Nanobody variants against a Bacillota minor capsid protein

The nanobody covers a mostly helical surface of a minor capsid protein from Bacillota. One stretch of this surface is largely polar and runs into a loop, while the other mixes aromatic and aliphatic side chains with lysines. All structures and effects on binding here are a prediction model's estimates, plausible but never measured.

Target sequence: MKIKVDIKLNPTAIKAIQDAMIKSLHLTMEAMKTEINNMQVVPKEIGNLEESAVVGAENNKGFLSYNTPYARKLYYHPEYNFRQDKNPNAQGRWLDPFIHGDKKDWLTKTYGILLKQNSGGVIK

Starting nanobody, with each chain numbered sequentially rather than by an antibody scheme: ELQLVESGGGLVQAGGSLTVSCAASGFAIEIYAMGWSRQAPGKERELVAGISGFGLINYADTVKGRFTISRDNAKNTLYLQMNSLKPEDTAMYYCARIRTIDLRKPEYLYWGQGTQVTVSG

In the starting model, the binder's CDR1 loop places Glu30 in a salt bridge with target Lys109 and against Ile113, and sets Ile31 on target Thr110, Ile113 and Leu114. In CDR2, Ser52 and the backbone of Gly53 and Phe54 hydrogen-bond to target Glu35, while Leu56 rests on target Met39. In CDR3, Thr100 and the backbone of Ile101 hydrogen-bond to target Asn38. Every swap is in the binder, and each mutant is built on the running best, initially this design.

Phe54→Lys + Ile101→Thr is predicted to bind far worse. Phe54 normally lies among target Glu35, Met39, Phe98, Lys103 and Trp106, and Ile101 leans on target Asn38. The mutant cannot be placed reliably. A positive charge in a largely nonpolar patch could be costly, as could the loss of isoleucine packing, but the two effects cannot be separated.

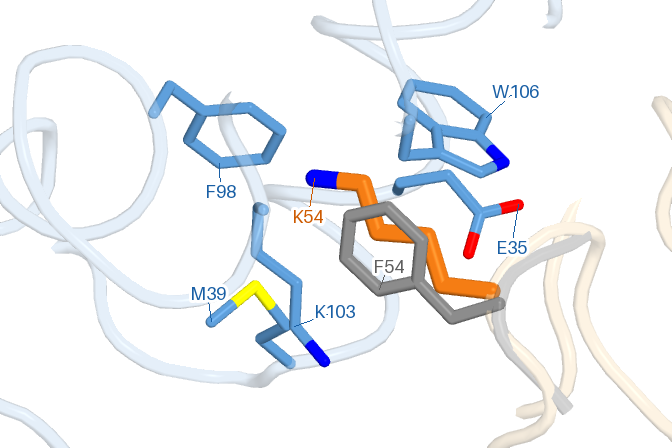
Phe54→Lys laid onto the earlier pose, with the old side chain gray, the new one orange, and target Glu35, Met39, Phe98, Lys103 and Trp106 blue. Here and below, any dashes link polar atoms that lie close in one sampled model; the discussion ignores those that don't recur across predictions.

With Ser52→Glu, predicted affinity falls sharply. The serine hydrogen-bonds to target Glu35 and sits against Asn38, whereas the mutant has no dependable bound arrangement. A longer side chain probably crowds this spot, and it would bring a negative charge up to that of Glu35.

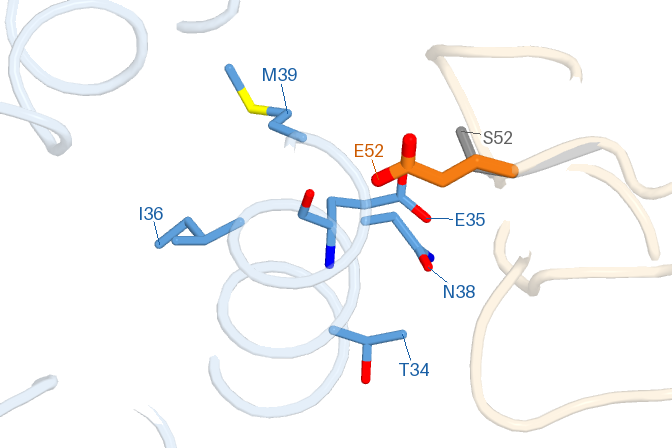
Ser52→Glu overlaid on the earlier pose, near target Thr34, Glu35, Asn38 and Met39.

Phe27→Asn leaves predicted affinity about the same. The phenylalanine only grazes target Gln117. The asparagine packs against it, and the backbone of binder Ala28 gains a hydrogen bond to it. These contacts may do little more than replace contacts with water, and the swap is not kept.

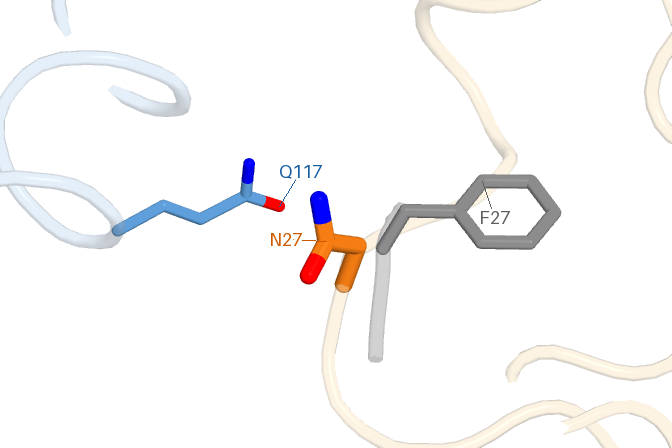
Phe27→Asn beside target Gln117.

Gly53→Asp is strongly disfavored by the calculation. The glycine backbone hydrogen-bonds to target Glu35, and with aspartate the model finds no convincing pose. As at position 52, an acid placed close to the target's glutamate is a likely source of repulsion.

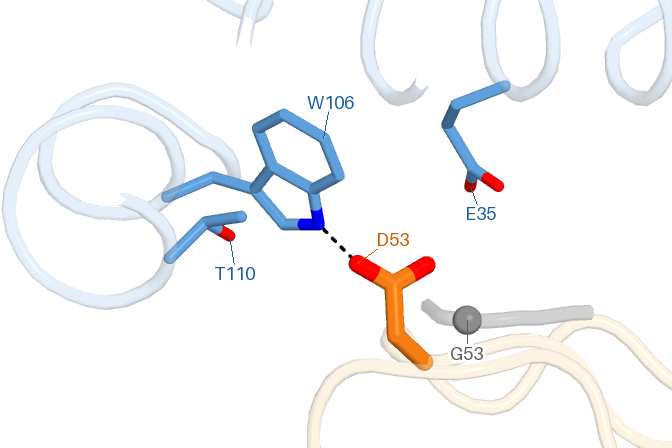
Gly53→Asp with target Glu35, Trp106 and Thr110.

The mutant Ile31→Leu + Leu56→Phe is predicted to bind worse. Its placement is too uncertain to say what becomes of the packing of Ile31 on target Thr110, Ile113 and Leu114, or of Leu56 on target Met39. Both swaps remain hydrophobic, which suggests a problem of shape at one site or both.

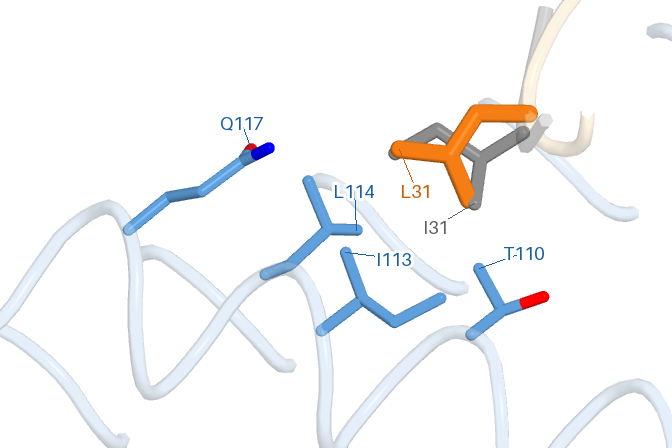
Ile31→Leu with target Thr110, Ile113, Leu114 and Gln117.

Asp102→Ile makes no real difference to predicted binding. This CDR3 aspartate just brushes target Asn38, while the isoleucine rests on Gln40 in the target's loop. Nonpolar contact with that polar residue apparently offers little, and the starting design remains the running best.

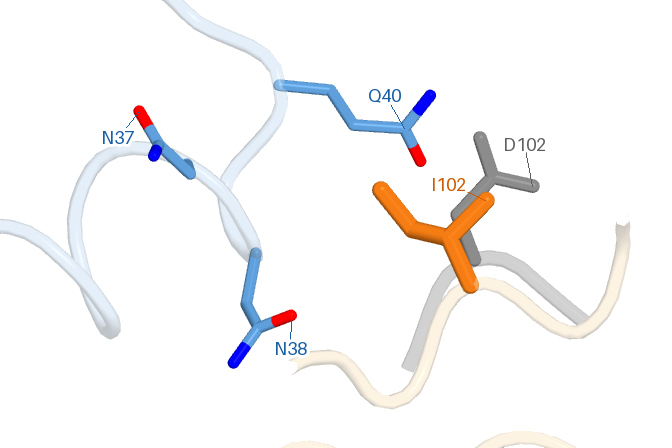
Asp102→Ile near target Asn37, Asn38 and Gln40.

For Ile31→Leu + Phe54→Trp, predicted affinity falls steeply. No trustworthy pose emerges to compare with the original, where Ile31 sits by target Ile113 and Phe54 by target Phe98 and Trp106. Tryptophan may be too large for that patch. Ile31→Leu is common to this mutant and an earlier disfavored one, but its own effect is not isolated in either.

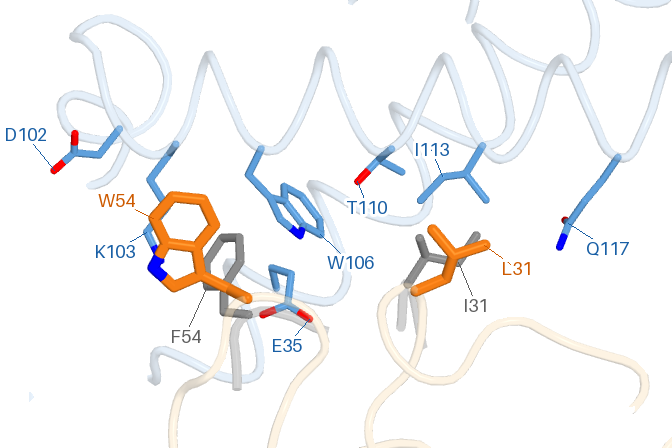
Phe54→Trp and Ile31→Leu with target Glu35, Lys103, Trp106, Thr110 and Ile113.

Phe54→Leu is predicted to bind better and becomes the running best. The leucine keeps the backbone hydrogen bond to target Glu35 and the packing against Glu35, Phe98, Lys103 and Trp106, giving up only Met39. No new contact explains the gain, though a smaller, more flexible hydrophobic side chain may fit with less strain than a ring.

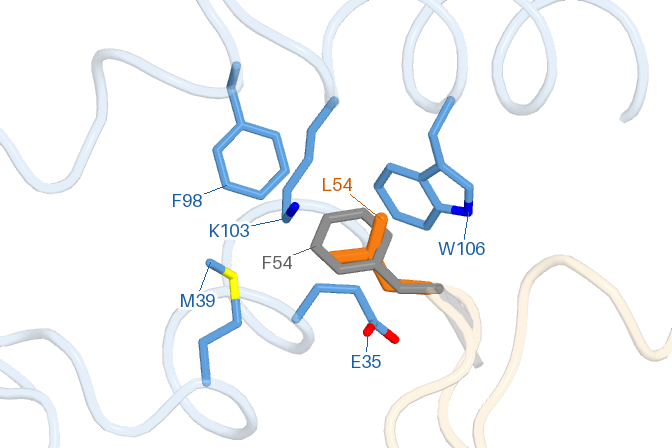
Phe54→Leu among target Glu35, Met39, Phe98, Lys103 and Trp106.

Ala33→Pro is favored by the calculation. The alanine, in CDR1, has no consistent contact with the target, whereas the proline packs against target Thr34. Its ring also restricts the backbone, which may help hold the loop in its bound shape. The running best now carries Pro33 and Leu54.

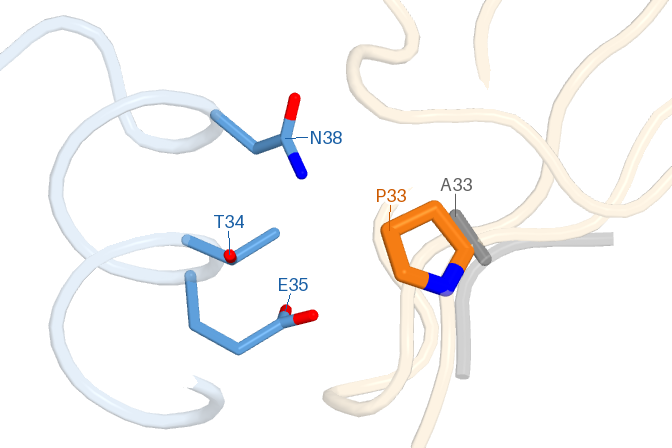
Ala33→Pro with target Thr34, Glu35 and Asn38.

Predicted affinity holds level with Arg99→Lys. Either side chain at this CDR3 position makes only glancing contact with target Thr34 and Asn38, and the charge is conserved. A backbone hydrogen bond appears between binder Gly26 and target Gln117, another contact there without evident benefit. Arg99 stays.

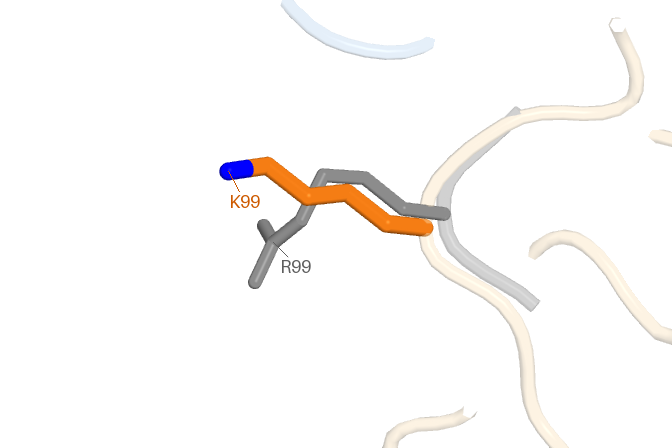
Arg99→Lys, with no target residue close enough to be drawn.

Ser52→Gly + Leu56→Asn is predicted to bind worse. Glycine has no hydroxyl, and position 52 loses its hydrogen bond to target Glu35. Leu56 packs against target Asn38 and Met39 in the running best, but the asparagine only skims them and Glu35. Either loss, polar or nonpolar, could account for the result.

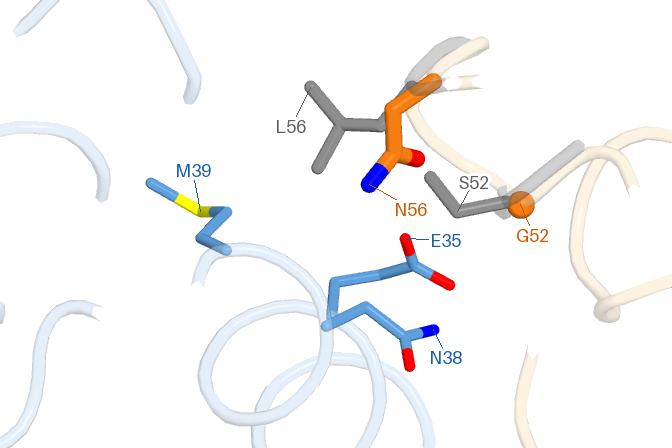
Leu56→Asn and Ser52→Gly beside target Glu35, Asn38 and Met39.

With Leu54→Phe, predicted affinity falls. The backbone hydrogen bond to target Glu35 survives, but the ring packs only on Lys103 and Trp106, without the leucine's packing on Glu35 and Phe98. Binder Leu56 also comes off target Asn38, so the ring may be displacing CDR2. Leucine is thus preferred with or without Pro33, and it is retained.

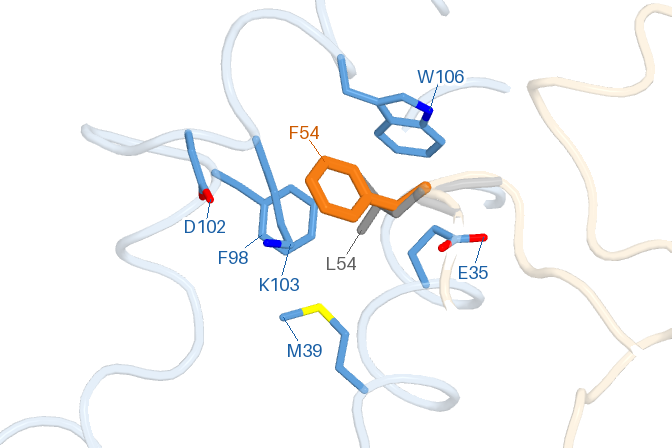
Leu54→Phe among target Glu35, Met39, Phe98, Lys103 and Trp106.

Ser52→Arg + Gly53→Ala is heavily disfavored by the calculation. In the running best, Ser52 hydrogen-bonds to target Glu35 and the Gly53 backbone to target Glu35 and Trp106. The mutant has no reliable pose. Although arginine could in principle pair with the glutamate, the added bulk probably exceeds the room available. This pair alone does not show how much each swap contributes.

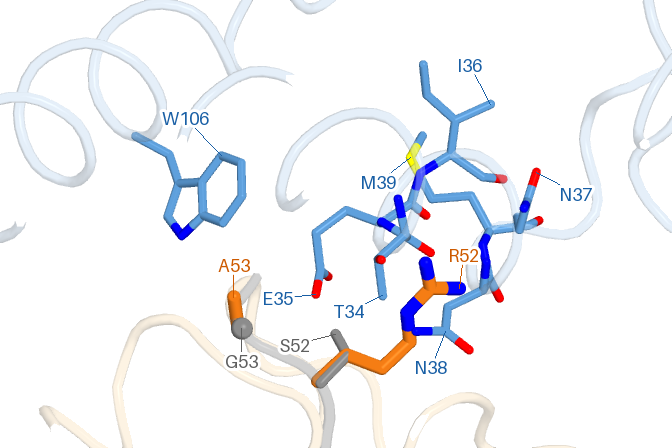
Ser52→Arg and Gly53→Ala laid onto the earlier pose, with target Thr34, Glu35, Asn38, Met39 and Trp106.

With Thr100→Ser + Asp102→Asn, predicted affinity rises. Position 100 gives up its hydrogen bond to target Asn38 and keeps only a faint contact. Asp102 has no stable contact at this stage, whereas Asn102 hydrogen-bonds to the backbone of target Asn38 and packs on Gln40. The backbone of binder Arg99 also gains a hydrogen bond to Asn38. An amide can donate a hydrogen bond where a carboxylate cannot, and the smaller serine may let CDR3 settle differently, so either swap could contribute. Both enter the running best.

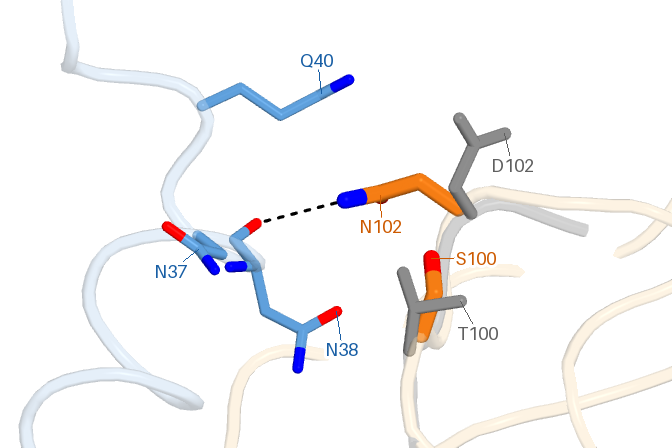
Asp102→Asn and Thr100→Ser with target Asn37, Asn38 and Gln40.

Gly53→Ala on its own is predicted to bind about equally well. The backbone keeps its hydrogen bond to target Glu35 and loses the one to Trp106, while the alanine packs against both, seemingly an even trade. This points to arginine as the main problem in Ser52→Arg + Gly53→Ala, although CDR3 has changed in between. Gly53 stays.

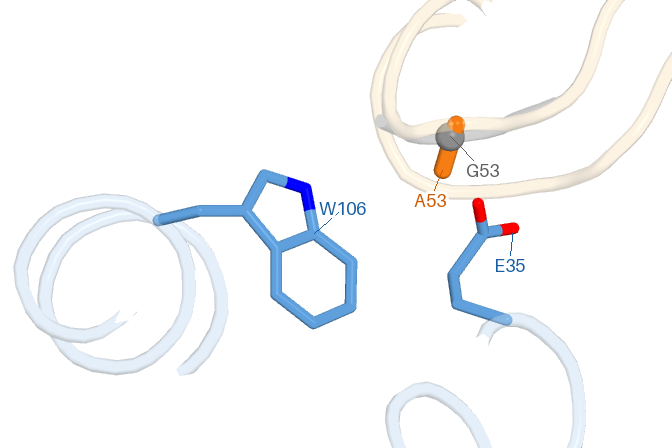
Gly53→Ala next to target Glu35 and Trp106.

Ser52→Thr is neither favored nor disfavored by the calculation. Threonine preserves the hydrogen bond to target Glu35 and adds packing on Asn38. A small side chain with a hydroxyl appears to be enough here, and the swap is not carried forward.

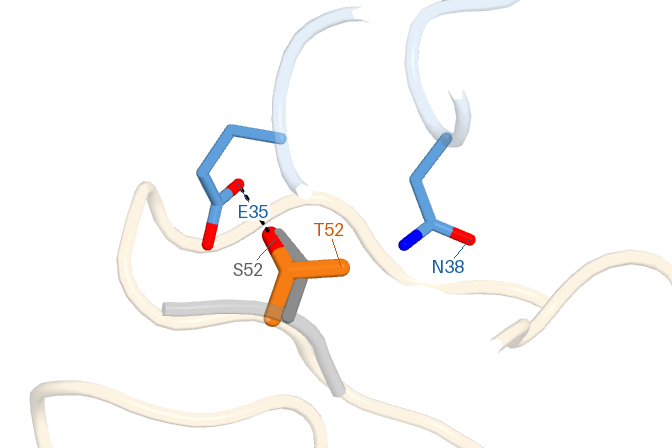
Ser52→Thr next to target Glu35 and Asn38.

The best design overall carries Ala33→Pro + Phe54→Leu + Thr100→Ser + Asp102→Asn. It is predicted to bind far better than the start, and its interface is modelled with confidence.

Final sequence: ELQLVESGGGLVQAGGSLTVSCAASGFAIEIYPMGWSRQAPGKERELVAGISGLGLINYADTVKGRFTISRDNAKNTLYLQMNSLKPEDTAMYYCARIRSINLRKPEYLYWGQGTQVTVSG

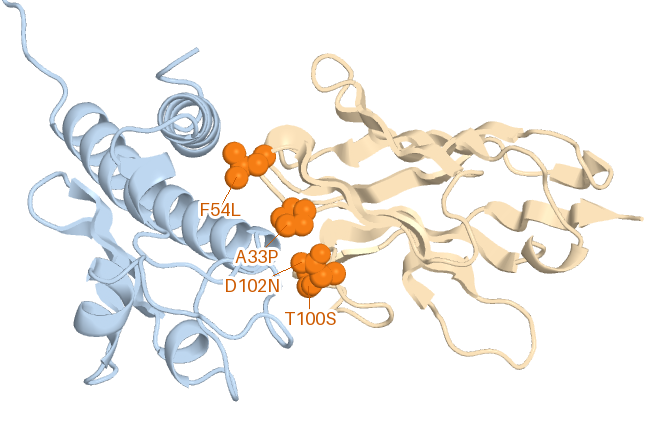
The whole final complex, with the target pale blue, the binder pale orange and the side chains that differ from the start as orange spheres.

The predictions favor a binder that fits closely around target Glu35 and Asn38. Facing Glu35, CDR2 does best with serine or threonine at 52 and glycine or alanine at 53, leaving room for backbone hydrogen bonds. Leucine is preferred to phenylalanine at 54, against target Phe98, Lys103 and Trp106. Around Asn38, the favored CDR3 combines Ser100 and Asn102 with backbone hydrogen bonds from positions 99 and 101. Proline at 33 adds packing on target Thr34. The best design also keeps Ile31 and Leu56 as hydrophobic contacts and Glu30 paired with target Lys109, though none of these is varied alone.

The calculation argues most clearly against acids at binder positions 52 and 53. On the less direct evidence of paired swaps, it also disfavors arginine or glycine at 52, lysine or tryptophan at 54, phenylalanine or asparagine at 56, leucine at 31 and threonine at 101. Extra contacts with target Gln117 bring no predicted gain, so the favored design rests on compact, uncharged side chains near the center of the site.